# Shaping a minibinder against a family 43 glycosylhydrolase

The surface covered by this binder lay mainly along the target's N-terminal strand, the loop and short helix after it, and a neighbouring stretch rich in aromatic residues and prolines. The target was a family 43 glycosylhydrolase from Paenibacillaceae, possibly a single domain of the enzyme.

Target sequence: MELIQTTRLSLIDEGKRKIIWSPEPGGRYSHHLWAPEIHFLNGKWYIYYTANDGGGDDSRRICVLENESPNPMDGDWVWKGALGTPVPGLDGTVLKLSAQFYFLYAGYGHFPDYGSAIYIIRMSNPYTLTGDHVLLTAPTFSWEKQGGMAINEGPVMLHRNGRVFLIFSASTTWTEDYALGMLTRMKKMIQC

The binder had 64 residues, arranged as three strands and a helix.

Starting sequence: KKRTIIVIKAKSNDDDDDVVVVVVVLVYEDDDGEIKYQLVYKFAVKANEEELKKYLEKVEKLLQ

Predicted structure:
Amino acid sequence: MELIQTTRLSLIDEGKRKIIWSPEPGGRYSHHLWAPEIHFLNGKWYIYYTANDGGGDDSRRICVLENESPNPMDGDWVWKGALGTPVPGLDGTVLKLSAQFYFLYAGYGHFPDYGSAIYIIRMSNPYTLTGDHVLLTAPTFSWEKQGGMAINEGPVMLHRNGRVFLIFSASTTWTEDYALGMLTRMKKMIQC
Amino acid sequence: KKRTIIVIKAKSNDDDDDVVVVVVVLVYEDDDGEIKYQLVYKFAVKANEEELKKYLEKVEKLLQ
């Protein structure tokens, strides 16, 4: 995993580069490095990313890197382990609400009935989950089941006008059936 | 106002097509000196420098 710092994307070849993480070859979390997401939490940088052992979805977990430096290009990125999600999953993100952190992820809580669904779980710190997870949305509508598999994944939190919105992908592939879902408070709607 | 762009590149070792996941983040300090960050764009491409640069050019227009 590499970070590149630049002032403009057209100058990316001239950017400062740092390899921040390389997993152990053949290790438990050495394969399918997907969906990295960076957050600044409690004065430190955190990267959440998906990895597995090279097997199937049942080995897939979200791992955490931490950097104490205010500049993510400085200091050391330290591996904090895989998050203790109740089920295998991917596409992790963090919601800060007041003084509390919550972790949202696409989890395989009802596989094979459907592919993945969005769960939320409390964080006691940016690399430790506490309590049980709660289902936020599952692919139950027909527009979420297009392309041969029911999937909700890729949760993104948007804060606007004092409201919090959950935006997520629905469907298995980029096809004419692809759709975006949105949750705000208790309502799910299509955004396509 | 001091700002920078952080690009995260993650390569999957087991993808037959050698796919790279790219995340573009704007990082800045607000008027109170607090570190803020904003996800600008996230995409996956085959490991091809021309395709990567095409996507990055589109993303740069979003930062204007």

All structures and outcomes here were computed rather than measured, with each mutation judged by its effect on a predicted interface. In each round, a script mutated the best design so far.

## Round 1: Asp14Lys

Asp14Lys, in the binder's first strand, was predicted to strengthen binding. The aspartate had rested against target His32, whereas the lysine found no steady partner. Elsewhere, binder Ala44 came into contact with target Trp34, so the benefit may have come from a local adjustment or from the reversed charge. Lys14 was carried forward.

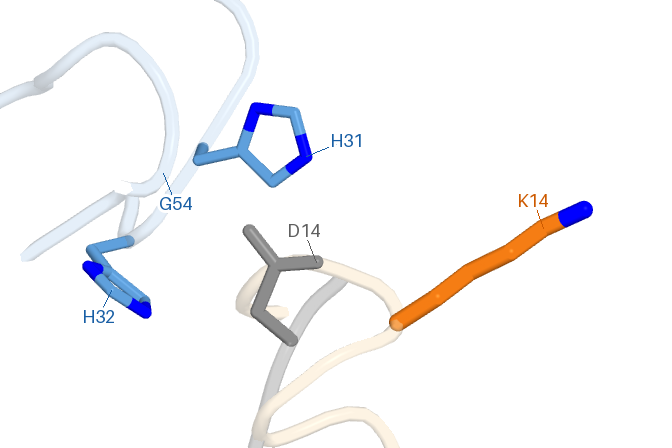
Asp14Lys with target His31, His32 and Gly54, showing the old side chain in gray, the new one in orange and target residues in blue. Dashes in these pictures mark polar contacts in a single prediction; the text follows the consensus of the predictions, so the two can differ.

## Round 2: Val25Phe, Lys42Val and Glu60Met

With Val25Phe, Lys42Val and Glu60Met, predicted binding was far weaker, and the binder could not be placed reliably. Val25, in the second strand, had lain against target Ile38, and Lys42, in the third, had grazed target Glu37. From the helix, Glu60 had hydrogen-bonded to the backbone of target Leu9 and Ser10 and to the serine hydroxyl. Methionine could hardly replace those bonds, and phenylalanine may have crowded Ile38, but neither effect was isolated. The set was dropped.

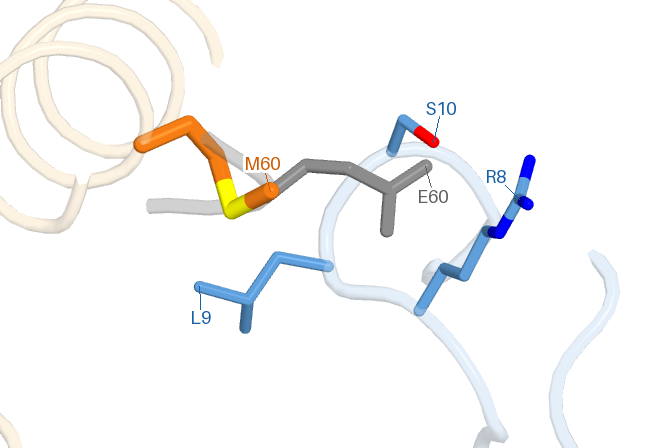
Glu60Met beside target Arg8, Leu9 and Ser10.

## Round 3: Lys9Arg, Ser12Ile and Asp15Tyr

The modelled interface deteriorated sharply with Lys9Arg, Ser12Ile and Asp15Tyr, which were discarded. In the first strand, Lys9 had paired its backbone with target Glu2 while sitting near the like charge of target Arg17, a mismatch that arginine would preserve. Binder Ser12 had only brushed target His32 and Leu33, as the loop residue Asp15 had His32. Bulkier side chains may not have fitted there, but no dependable structure emerged to show it.

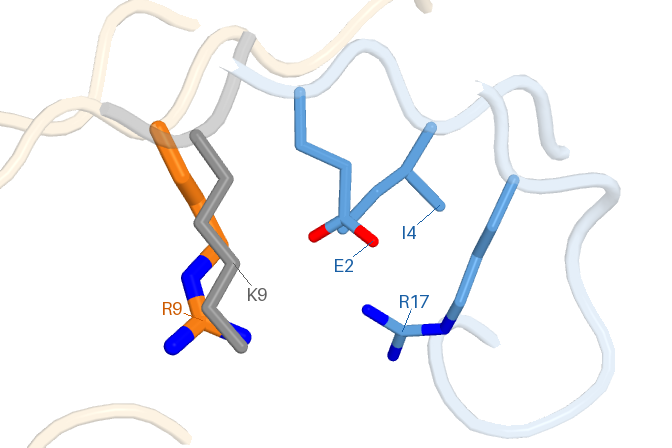
Lys9Arg with target Glu2, Ile4 and Arg17.

## Round 4: Ile8Arg, Ala44Val and Glu60Thr

Together, Ile8Arg, Ala44Val and Glu60Thr were predicted to diminish binding greatly, leaving the binder's position uncertain. Ile8, in the first strand, had nestled among target Met1, Leu3, Pro36 and Ile38, a hydrophobic setting where burying a charge would probably be costly. Threonine may also have been too short to reach the target loop held by Glu60, while valine added bulk where the third strand met target Trp34. Any of these could have contributed, and none was kept.

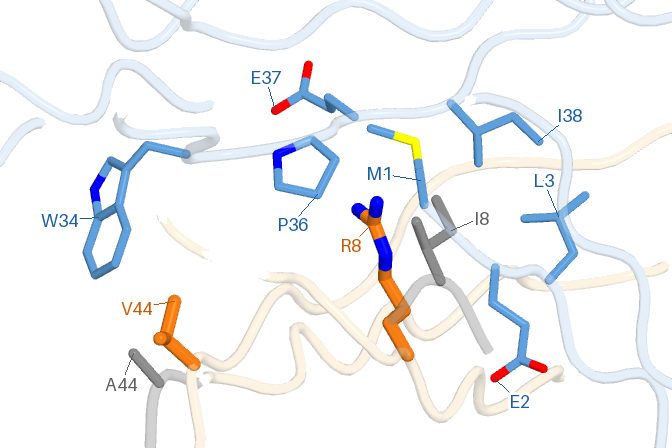
Ile8Arg and Ala44Val, laid onto the earlier design's pose, with target Met1, Leu3, Trp34, Pro36 and Ile38.

## Round 5: Asn13Thr

Asn13Thr left predicted binding essentially unchanged. This first-strand residue exchanged a contact with target His31 for a hydrogen bond to target His32, apparently an even trade between small polar side chains. The best design so far retained asparagine.

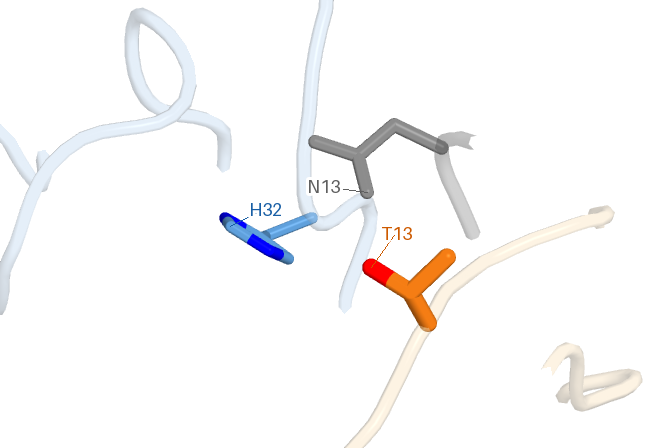
Asn13Thr near target His32, with the old binder laid onto the new pose.

## Round 6: Thr4Ile and Ile35Ala

Predicted binding fell steeply with Thr4Ile and Ile35Ala, and no trustworthy arrangement of the complex emerged. Thr4, early in the first strand, had hydrogen-bonded to the backbone of target Thr6. Ile35, in the third strand, had fitted against target Phe40, Trp45 and Pro70. Losing the hydroxyl, the hydrophobic bulk or both could explain the result. The pair was rejected.

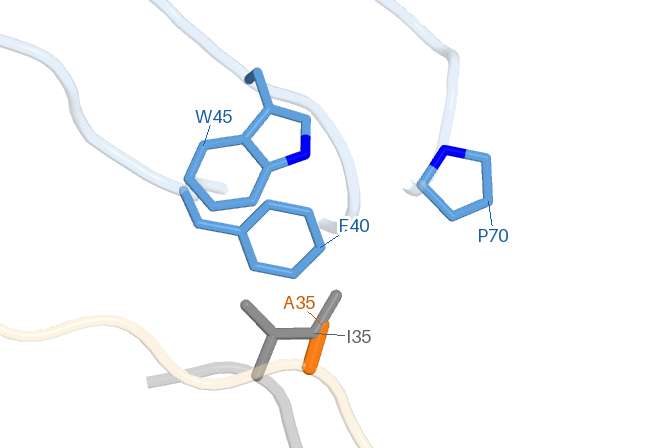
Ile35Ala with target Phe40, Trp45 and Pro70.

## Round 7: Leu56Tyr

The modelled interface improved with Leu56Tyr, in the binder's helix. Tyrosine touched the same target residues as leucine had, Leu9 and Ile12. Its broad ring may have covered these aliphatic side chains more fully, though the contacts alone did not explain the gain. Tyr56 joined Lys14 in the best design so far.

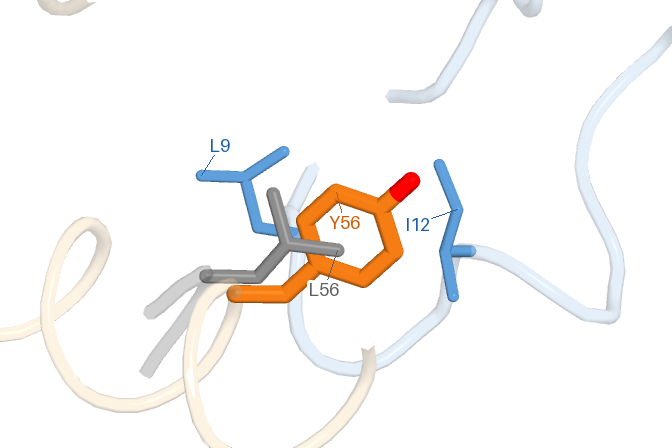
Leu56Tyr beside target Leu9 and Ile12.

## Round 8: Ile5Lys and Tyr56Val

Ile5Lys with Tyr56Val was predicted to weaken binding severely, and the variant, which could not be positioned with confidence, was set aside. Ile5, in the first strand, had paired its backbone with target Thr6 and leaned against Thr6, Arg8 and Leu9. Binder Tyr56 had also covered Leu9, along with target Ile12. Introducing a charge on one side and shrinking the side chain on the other plausibly disrupted this hydrophobic cluster, although their shares could not be separated.

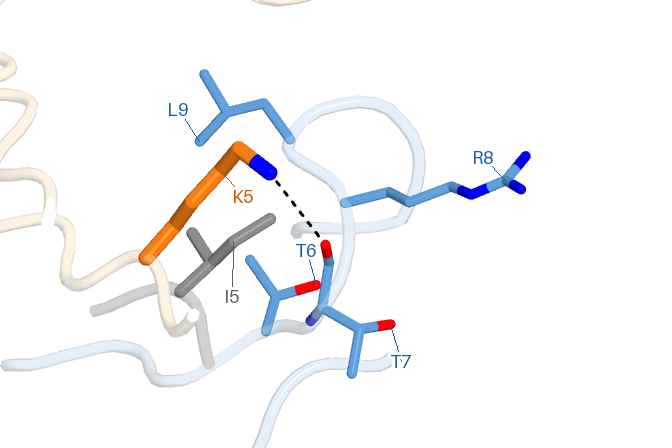
Ile5Lys with target Thr6, Thr7, Arg8 and Leu9.

## Round 9: Val21Trp

Val21Trp, in the second strand, made little difference to predicted binding and was not retained. Tryptophan kept valine's contacts with target Trp34 and Pro36 and added Ala35. Binder Lys9 reached target Ile4, binder Ala10 met Pro36, and binder Lys42 formed a salt bridge with target Glu37. However, binder Ser12 lost a hydrogen bond to the backbone of target Leu33, and binder Ala44 left Trp34. The gains and losses seemed to cancel.

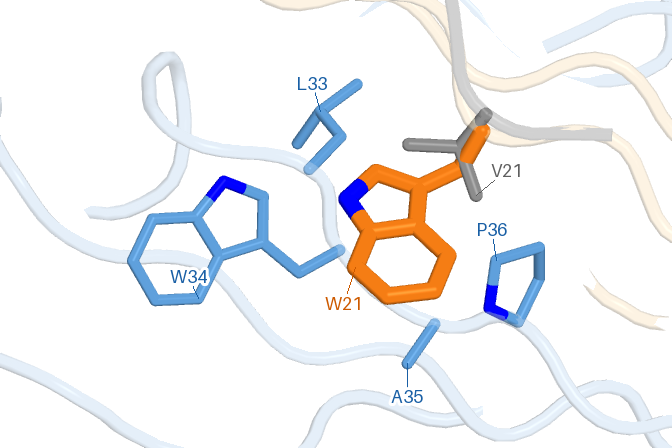
Val21Trp with target Leu33, Trp34, Ala35 and Pro36.

## Round 10: Thr4Asn, Val7Phe and Lys14Asn

The first-strand mutations Thr4Asn, Val7Phe and Lys14Asn gave much weaker predicted binding, with no credible placement of the binder. Val7 had paired its backbone with target Ile4 and pointed its side chain at target Ile12, where a phenyl ring may have lacked room. The set also altered Thr4, the partner of target Thr6, and removed the lysine adopted earlier, so the cause remained open. All were discarded.

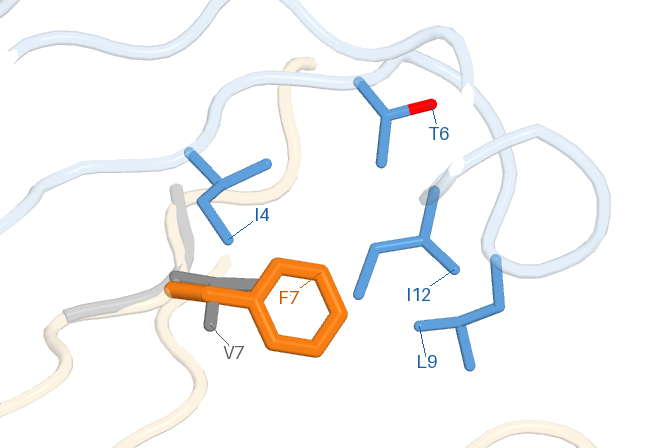
Val7Phe among target Ile4, Thr6, Leu9 and Ile12.

## Round 11: Val7Asn and Ile35Thr

Combining Val7Asn and Ile35Thr made the modelled interface deteriorate badly and left its geometry in doubt. Both put polar groups where the binder had met hydrophobic target residues: Ile12 for Val7, and Phe40, Trp45 and Pro70 for Ile35. Such groups give up water on burial and would probably find little compensation here. Neither mutation was tested alone or carried forward.

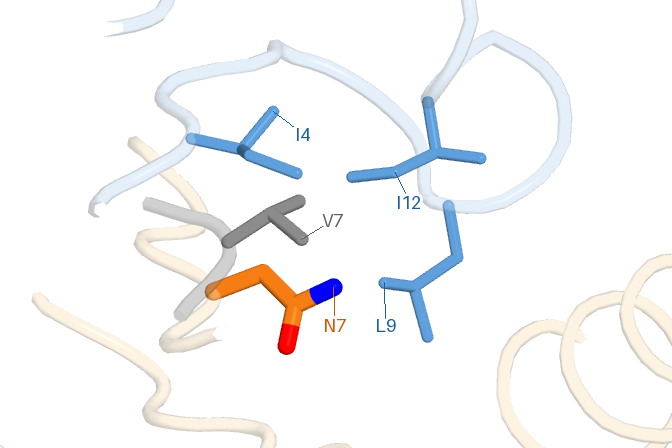
Val7Asn with target Ile4, Leu9 and Ile12.

## Round 12: Ile35Phe

On its own, Ile35Phe was predicted to diminish binding greatly. Phenylalanine still touched target Phe40, Trp45 and Pro70, so no lost partner accounted for the drop. Alanine and threonine had also fared poorly here, albeit alongside other mutations, suggesting that this patch needed isoleucine's size and shape as well as its hydrophobicity. Ile35 stayed.

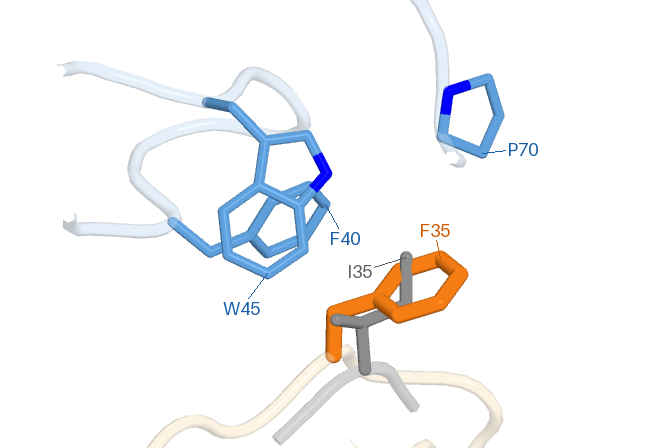
Ile35Phe beside target Phe40, Trp45 and Pro70.

## Round 13: Val21Phe and Val23Thr

Val21Phe and Val23Thr, both in the second strand, were predicted to boost binding and were kept. Phe21 lay against target Trp34 and Ala35, giving up valine's contact with Pro36. Thr23 stayed against that proline and added a hydrogen bond to its backbone, offering a hydroxyl in much the same shape as valine.

Nearby, binder Ala10 gained contact with target Leu33 and Pro36, and binder Asp15 hydrogen-bonded to target His31. Binder Ser12 lost its bond to Leu33, and binder Ala44 its contact with Trp34. Since tryptophan at position 21 had been neutral, the threonine was a tempting explanation, but phenylalanine could have contributed too.

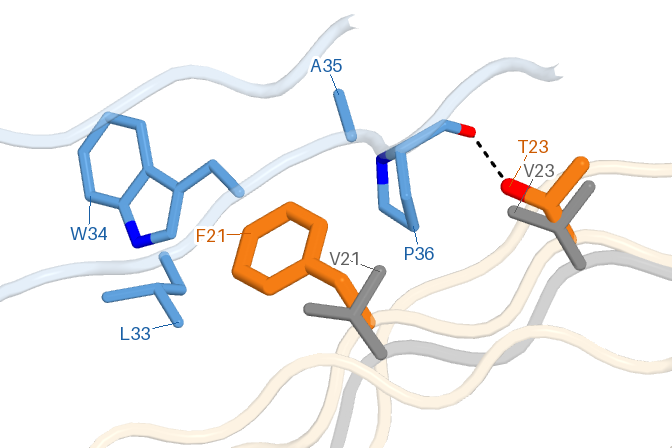
Val21Phe and Val23Thr with target Leu33, Trp34, Ala35 and Pro36.

## Round 14: Lys9Glu, Asn13Thr and Asp16Gly

Predicted binding was stronger with Lys9Glu, Asn13Thr and Asp16Gly, and all were adopted. Glu9 kept the backbone pairing with target Glu2, touched target Ile4 and replaced the like-charge encounter with target Arg17 by a salt bridge, although it now shared Glu2's charge. Asn13 had by then no steady partner, whereas Thr13 hydrogen-bonded to target His32 and, through its backbone, to target Trp34. Loop position 16 had no lasting target contact before or after.

Binder Val7 and Ile8 gained contact with target Ile4 and Ile47, respectively, and binder Ser12 recovered its bond to target Leu33. Meanwhile, binder Ala10 left Leu33, binder Asp15 released target His31, and binder Thr23 kept only its hydrogen bond to target Pro36. The charge reversal was a plausible contributor, given that Asn13Thr had been neutral in an earlier background, but it was never isolated.

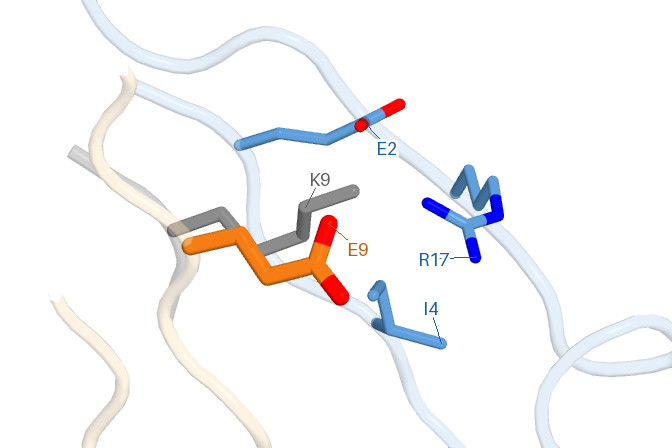
Lys9Glu with target Glu2, Ile4 and Arg17.

## Round 15: Tyr55Asn

The modelled interface was about as good with Tyr55Asn as without it. This helix tyrosine had only skimmed target Glu176, and asparagine made no steady contact, consistent with a peripheral position. Tyr55 remained.

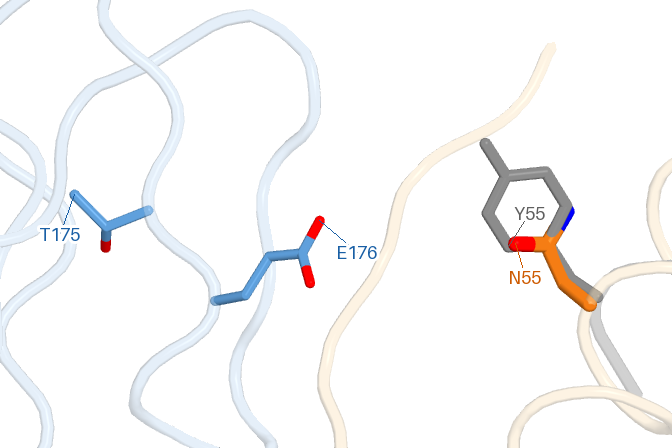
Tyr55Asn near target Thr175 and Glu176.

## The resulting design

The best design came from round 14 and carried Lys9Glu, Asn13Thr, Asp14Lys, Asp16Gly, Val21Phe, Val23Thr and Leu56Tyr. Its interface was modelled with confidence, and its predicted binding was far stronger than at the start.

Final sequence: KKRTIIVIEAKSTKDGDDVVFVTVVLVYEDDDGEIKYQLVYKFAVKANEEELKKYYEKVEKLLQ

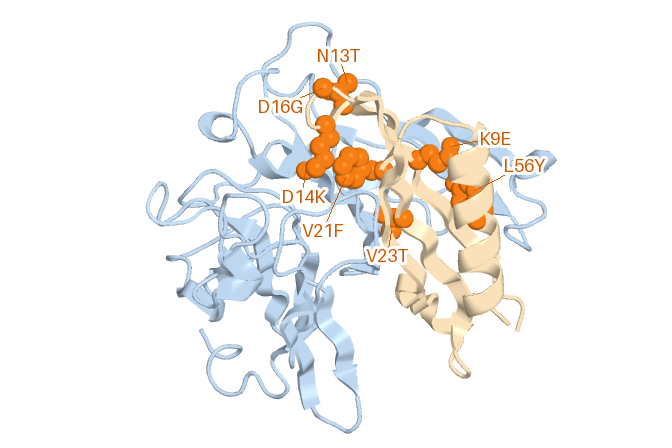
The final complex, with the target in pale blue, the binder in pale orange and side chains that differ from the start as orange spheres.

## What this target wants from a binder

The predictions favored a first strand paired with the backbone of target Glu2, Ile4 and Thr6, with aliphatic side chains at binder positions 5, 7 and 8. Binder Ile35 and Tyr37 covered target Phe40 and Trp45. The helix enclosed target Leu9 with Tyr56, Val59 and Leu63, while Glu60 hydrogen-bonded to that same target loop.

Around this core, the favored combinations placed an acid at binder position 9 facing target Arg17, an aromatic ring at 21 beside target Trp34, and threonines at 13 and 23 within reach of hydrogen-bond partners. Lysine was preferred to aspartate at 14.

The clearest thing to avoid was phenylalanine at binder position 35. With less certainty, because the mutations came in groups, the predictions also disfavored charged or polar residues at 5, 7, 8 and 35, large rings at 7 and 25, smaller side chains at 35 and 56, and replacement of Thr4 or Glu60.